# Designing a nanobody against a Chloropicon ubiquitin-conjugating enzyme

The target is ubiquitin-conjugating enzyme E2 from Chloropicon, or possibly one domain of it: MANIPRSFRLLEELERAEKGQVDGTISYGLDQEDDVNLVHWVASIMDRNGDLHSLKLECSPEYPNKPPKVYFTPRIDNKHVLPDGQVNTNFWMIKDWNSSYSIEKLLKAIRDNIILGRRM

The starting binder is a nanobody of 124 residues: QVQLQESGGGLVQAGGSLRLSCAASGRTSGTKARGWFRQAPGKEREFVAAIIVKLGITYDADSVKGRFAISRDNAKNTVYLQMNSLKPEDTAVYYCAASDSYLNVDDPEAYAYWGQGTQVTVSS

The predicted pose of the binder on its target:
């Protein structure tokens, strides 16, 4: 199986976000435009009330083989969020991360399970 | 609408160096990638190098790796191709191109805007 280069994957994800080809409640992009290594990302997730929740993500050199680290900025009070704002690595999508997952897919899971608390 | 103008081509001895320039004008703000391609007589257009202009990420064709380097000066909307250790097989018309995508930077079909080309001739 050929590995997709990290930079190709992250540039593809960046292009999708910039062209509005992601879920309408999600936005993400680079924290700094000149981050040549594509490490530091920012994101926003819209809740049911139309309020925005801000996050930062850190994509290690092993992305997409390893998930990003994700932080709520500011921290929110939730069982999946650590004292420093980091989404716990035991969160199911982070724990069972698949290299085919994306920043958008992870943000949607966080929206659904942490921000919205999906249930019937 | 983007206009591209190459310069710096010419005749050079094998082992020599040239630096090509490609200035962009017009509505350049949507441009994501700039590339260099070349075409020798009777051959298909060949990818040489590309750069993601805001990030500085570069790509080189294997045939020129270690000999050619792409760079940019974003303040001048200009990209450069430094060509060292030139060989007769580098003889071609060199084209610069611009794309509105970060992706497929080695594919000429990804590029919407093209310069007129500049001749590089490497004599033995």

Both chains are numbered sequentially, without an antibody numbering scheme. All structures and effects on binding described here are computed, not measured in a laboratory.

The target site has a helical part (S7, F8, L11, E12, L14, E15, E18 and K19), a strand residue (L30) and an acidic loop region (E33, D34, D35, V36 and L38). In the starting model, the binder's CDR1 and CDR3 loops meet the helical part, while CDR2 reaches the strand and loop. Each candidate adds one mutation to the running best, initially the starting binder.

## 1. Candidate L103Y

The mutation considered here is L103Y, in CDR3: binding is predicted to worsen. The leucine rests against target residues F8, L11, E12 and E15. Tyrosine keeps the two glutamates and hydrogen-bonds to the E12 backbone, but leaves F8 and L11. The binder also shifts, bringing its L55 against target V36 and separating its Y102 from target E18. The gains apparently cannot repay these losses, and leucine stays.

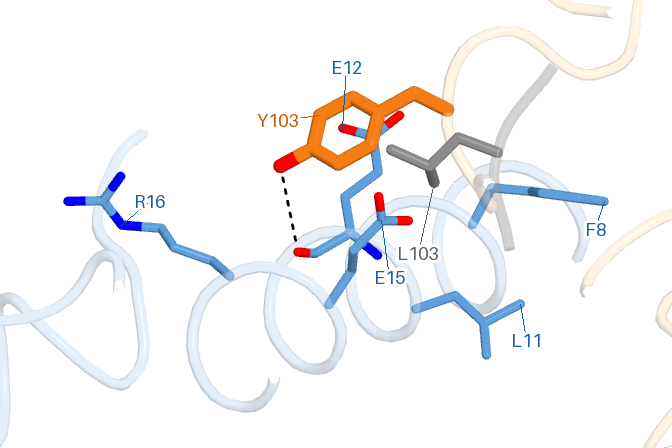
L103Y is shown with the old side chain in gray, the new one in orange, and target residues F8, L11, E12, E15 and R16 in blue. Only one of the repeated predictions is pictured each time, with dashes for its possible hydrogen bonds; the discussion ignores those that don't recur across predictions.

## 2. Candidate Y102I

The expectation from modelling is that Y102I weakens binding greatly. This CDR3 tyrosine lies against target L11, L14, E15 and E18, hydrogen-bonding to E15 through its backbone and to E18 through its side chain. Isoleucine yields no reliable placement of the binder. Being shorter and wholly nonpolar, it probably cannot serve both the leucines and the glutamates.

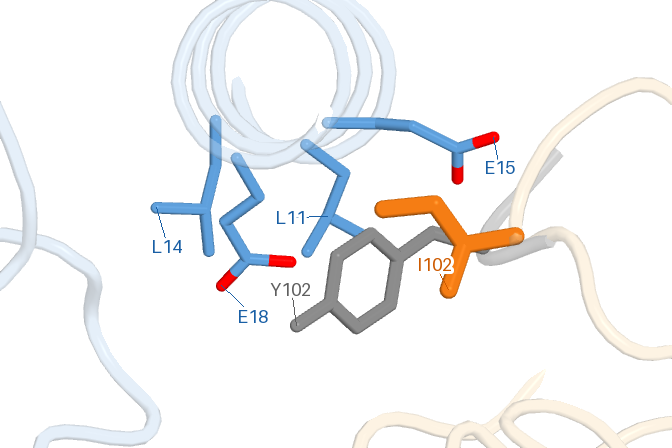
Y102I is shown with target L11, L14, E15 and E18.

## 3. Candidate L55P

Upon L55P, in CDR2, the complex is predicted to form more readily. Leucine touches target L30 and L38. Proline keeps both and adds D34, D35 and V36, while the binder's neighboring K54 settles against target E33. The compact ring restricts the backbone and plausibly lets the two loops fit more closely. This candidate becomes the running best.

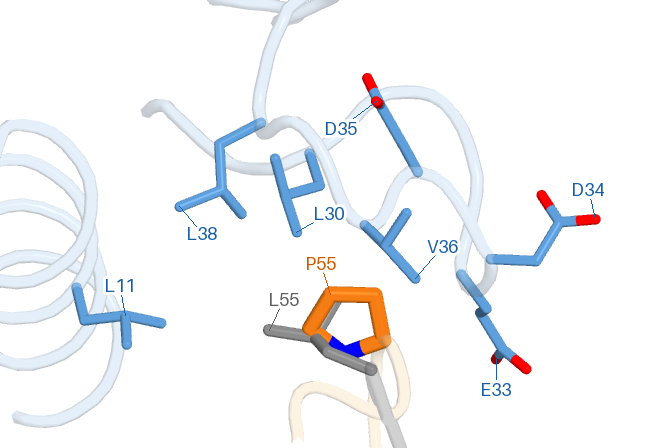
L55P is shown with target L30, E33, D34, D35, V36 and L38.

## 4. Candidate P55H

For P55H, the computed result is much weaker binding. Proline's snug fit against the target's L30 and loop gives way to an uncertain arrangement. Histidine is larger and more polar and frees the backbone, any of which might disturb the fit.

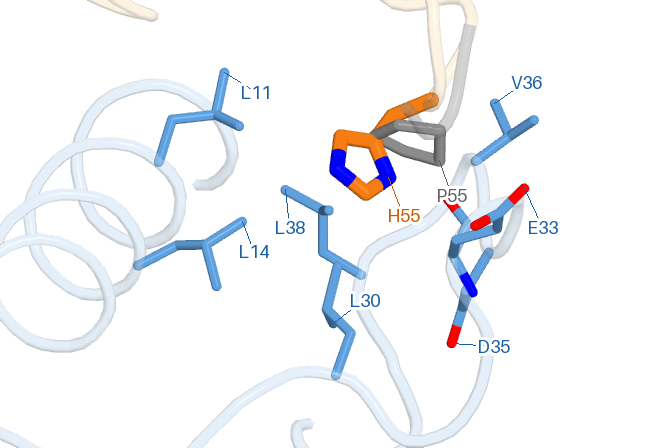
P55H is shown with target L30, E33, D35, V36 and L38.

## 5. Candidate P55D

Modelling suggests that P55D weakens binding severely. No dependable complex emerges, so the explanation rests on proline's surroundings. Aspartate would place a negative charge near target D34 and D35, and against the nonpolar L30, V36 and L38. Proline stays.

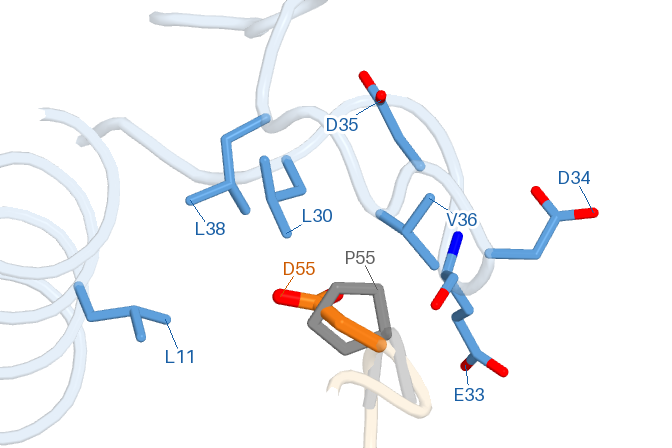
P55D, laid onto the earlier design's pose, is shown with target L30, D34, D35, V36 and L38.

## 6. Candidate Y102H

With Y102H, the complex is expected to form less readily. Histidine preserves the packing on target L11, L14 and E15 and the backbone hydrogen bond, and adds a side-chain hydrogen bond to E15. However, it loses all contact with E18. The smaller polar ring seems only a partial substitute for tyrosine.

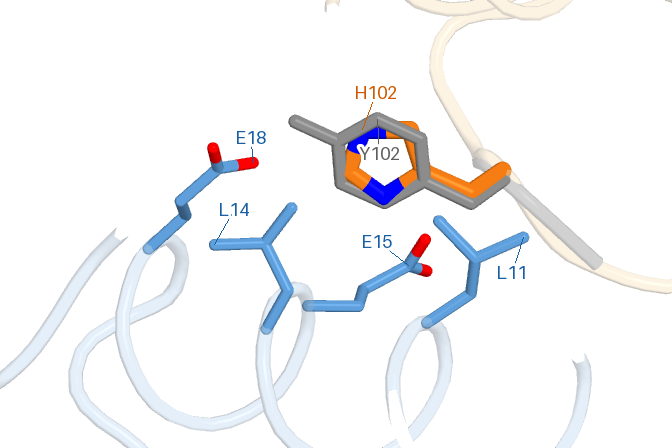
Y102H is shown with target L11, L14, E15 and E18.

## 7. Candidate Y102A

The mutation Y102A has a large predicted effect: binding worsens. The model cannot settle on a position for the binder. Alanine's methyl group presumably leaves empty the space that tyrosine fills between the target's leucines and glutamates, and it offers E18 no hydrogen bond.

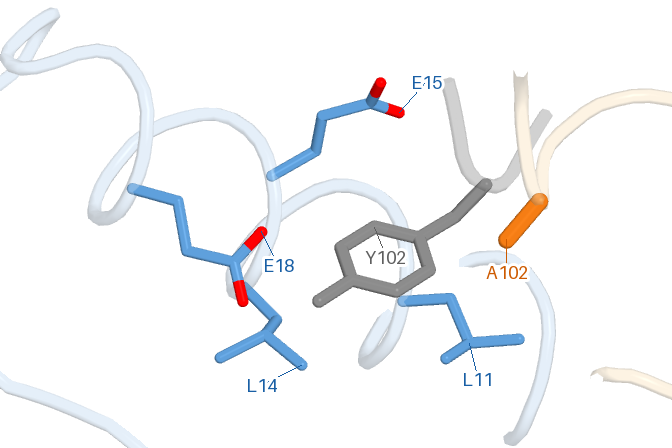
Y102A is shown with target L11, L14, E15 and E18.

## 8. Candidate S101D

The prediction is that S101D, in CDR3, weakens binding sharply. Serine hydrogen-bonds to target E15, whereas the aspartate variant has no trustworthy docked structure. A likely cause is the exchange of a hydrogen-bond donor for a carboxylate that repels the glutamate. Serine stays.

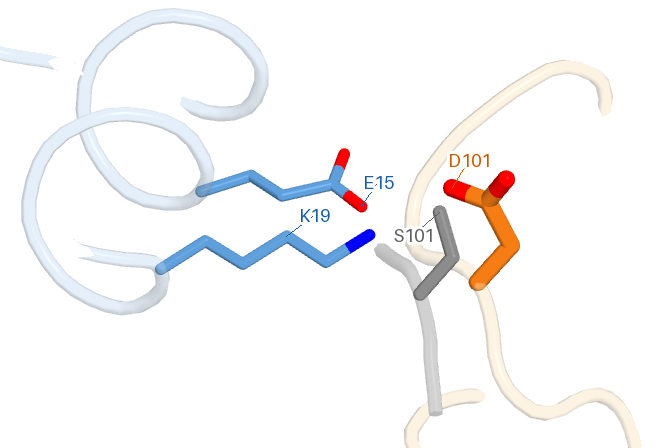
S101D is shown with target E15 and K19.

## 9. Candidate I57Q

Upon I57Q, in CDR2, the complex is predicted to form far less readily. In the running best, isoleucine sits against target L11, V36 and L38, a hydrophobic cluster joining the helix to the loop. With glutamine, the binder's placement becomes doubtful. These side chains offer an amide no hydrogen-bond partners, which probably makes it costly to bury.

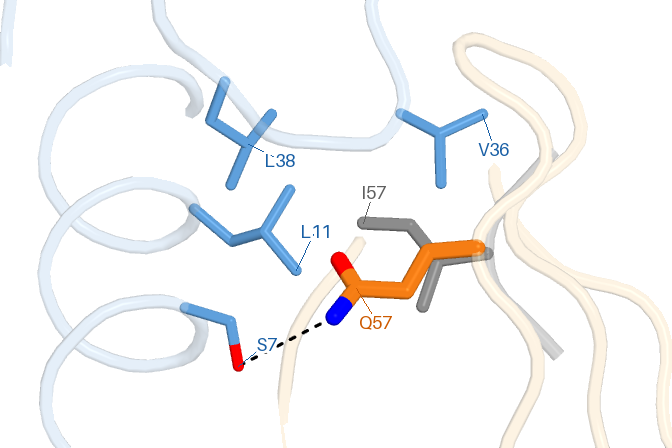
I57Q is shown with target S7, L11, V36 and L38.

## 10. Candidate P55M

For P55M, the computed consequence is poorer binding. Methionine touches target L30 and L38, as the original leucine does, but gives up D34, D35 and V36. Nonpolar character thus seems enough to keep the binder in place, while proline's shape provides the closer fit.

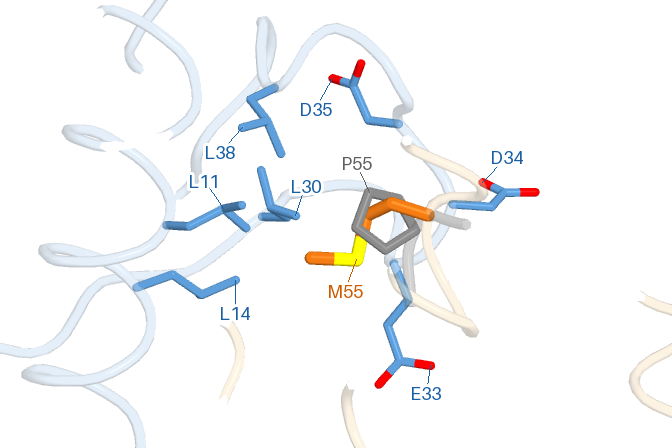
P55M is shown with target L30, D34, D35 and L38.

## 11. Candidate Y102F

The model indicates that Y102F weakens binding greatly. Phenylalanine retains the packing on target L11, L14, E15 and E18, along with the backbone hydrogen bond to E15. Only the hydroxyl and its bond to E18 disappear. This points to the hydroxyl as a major contributor, and may explain why histidine, which still hydrogen-bonds to a glutamate through its side chain, suffers less.

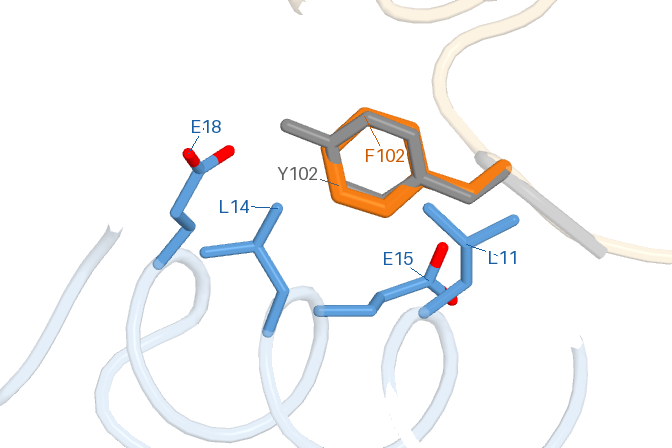
Y102F is shown with target L11, L14, E15 and E18.

## 12. Candidate N104Y

With N104Y, in CDR3, the complex is expected to form more readily. Asparagine makes no lasting contact with the target, but tyrosine reaches target F8. The aromatic pairing probably covers more nonpolar surface without sacrificing an existing interaction. The running best now carries L55P and N104Y.

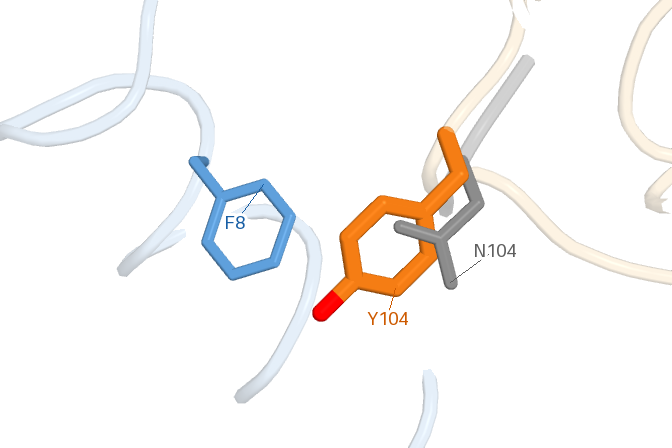
N104Y is shown with target F8.

## 13. Candidate Y102Q

In the case of Y102Q, predicted binding falls steeply. Glutamine keeps the packing on target L11 and E15 and the backbone bond to E15, but loses L14 and E18. It adds a hydrogen bond to the L11 backbone, and the backbone of binder D100 bonds to target K19. Hydrogen bonds elsewhere apparently do not replace a ring that also engages a glutamate.

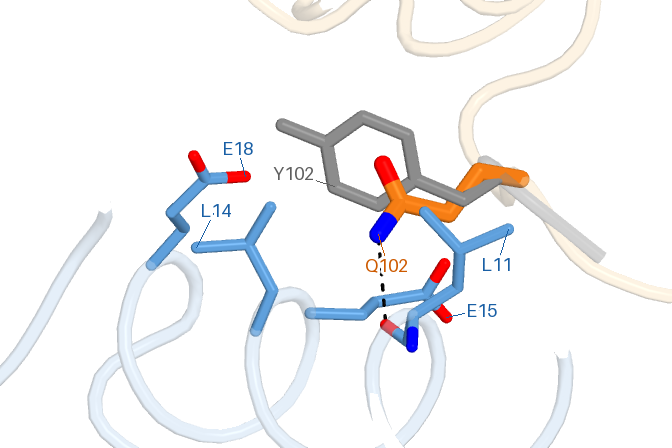
Y102Q is shown with target L11, L14, E15 and E18.

## 14. Candidate Y102W

The expectation is that Y102W weakens binding by a wide margin. Tyrosine's contacts along the helix give way to a complex too uncertain to interpret. Tryptophan has both a ring and a donor, but it may be too bulky, or hold that donor in the wrong place. Tyrosine stays.

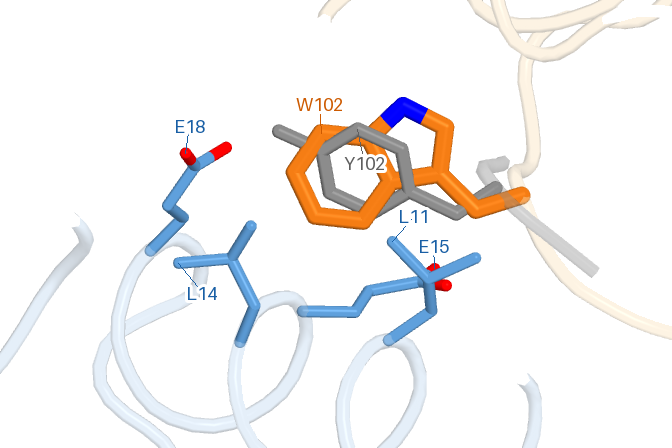
Y102W is shown with target L11, L14, E15 and E18.

## 15. Candidate K32R

Upon K32R, in CDR1, the complex is predicted to form more readily. Arginine preserves lysine's salt bridge to target E18 and also lies against target K19, while the backbone of binder D100 gains a hydrogen bond to K19. These additions seem to outweigh the closeness of two positive charges. K32R joins L55P and N104Y in the running best.

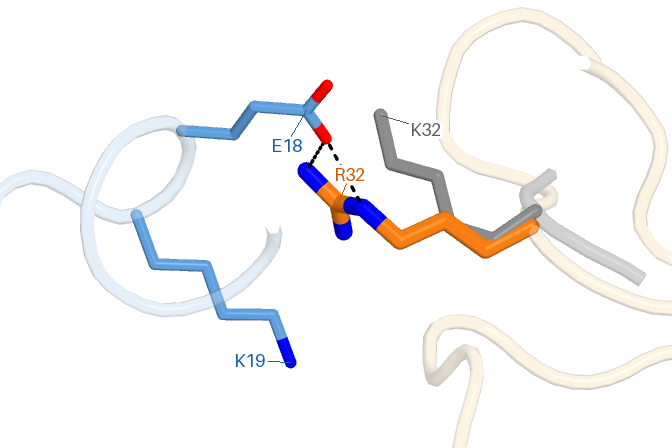
K32R is shown with target E18 and K19.

## 16. Candidate K54R

For K54R, in CDR2, predicted binding holds about level. Lysine and arginine each rest against target E33 and form a salt bridge with it. Either positive side chain appears adequate, and the running best keeps lysine.

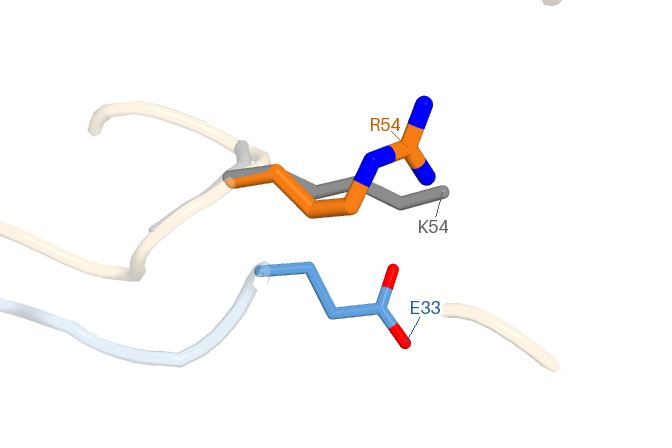
K54R is shown with target E33.

## The final design and what the target wants

The best design overall carries K32R, L55P and N104Y. It is predicted to bind far better than the starting nanobody, and its interface is modelled with confidence.

Its sequence is: QVQLQESGGGLVQAGGSLRLSCAASGRTSGTRARGWFRQAPGKEREFVAAIIVKPGITYDADSVKGRFAISRDNAKNTVYLQMNSLKPEDTAVYYCAASDSYLYVDDPEAYAYWGQGTQVTVSS

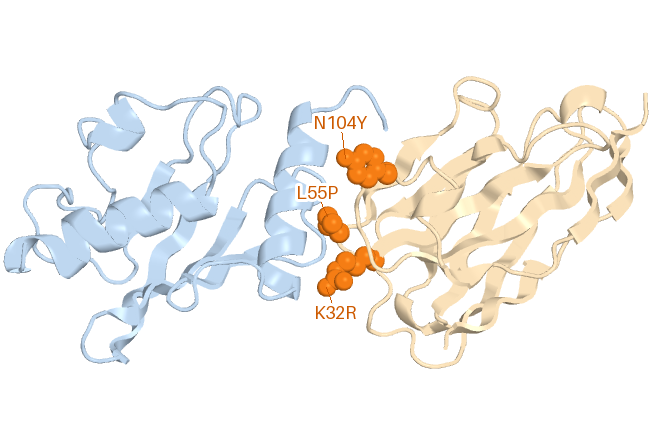
The whole final complex is shown with the target in pale blue, the binder in pale orange, and the side chains of K32R, L55P and N104Y as orange spheres.

Along the target's helix, the predictions favor tyrosine at binder position 102, with its ring against L11 and L14 and its hydroxyl bonded to E18. Beside it, they favor serine at 101 for target E15, leucine at 103 for F8 and L11, and tyrosine at 104 for F8. Arginine at 32 pairs with target E18 while reaching K19.

Toward the target's loop, they favor a compact, rigid proline at binder position 55, a nonpolar side chain such as isoleucine at 57, and either lysine or arginine at 54 opposite E33. Binder I52 adds to the cover over target L11, although it is never varied.

The predictions disfavor acidic residues at 55 and 101, close to the target's own carboxylates, and polar ones at 55 and 57, against its hydrophobic patch. They also disfavor tyrosine at 103 and every tested replacement at 102, where even removing the hydroxyl is costly.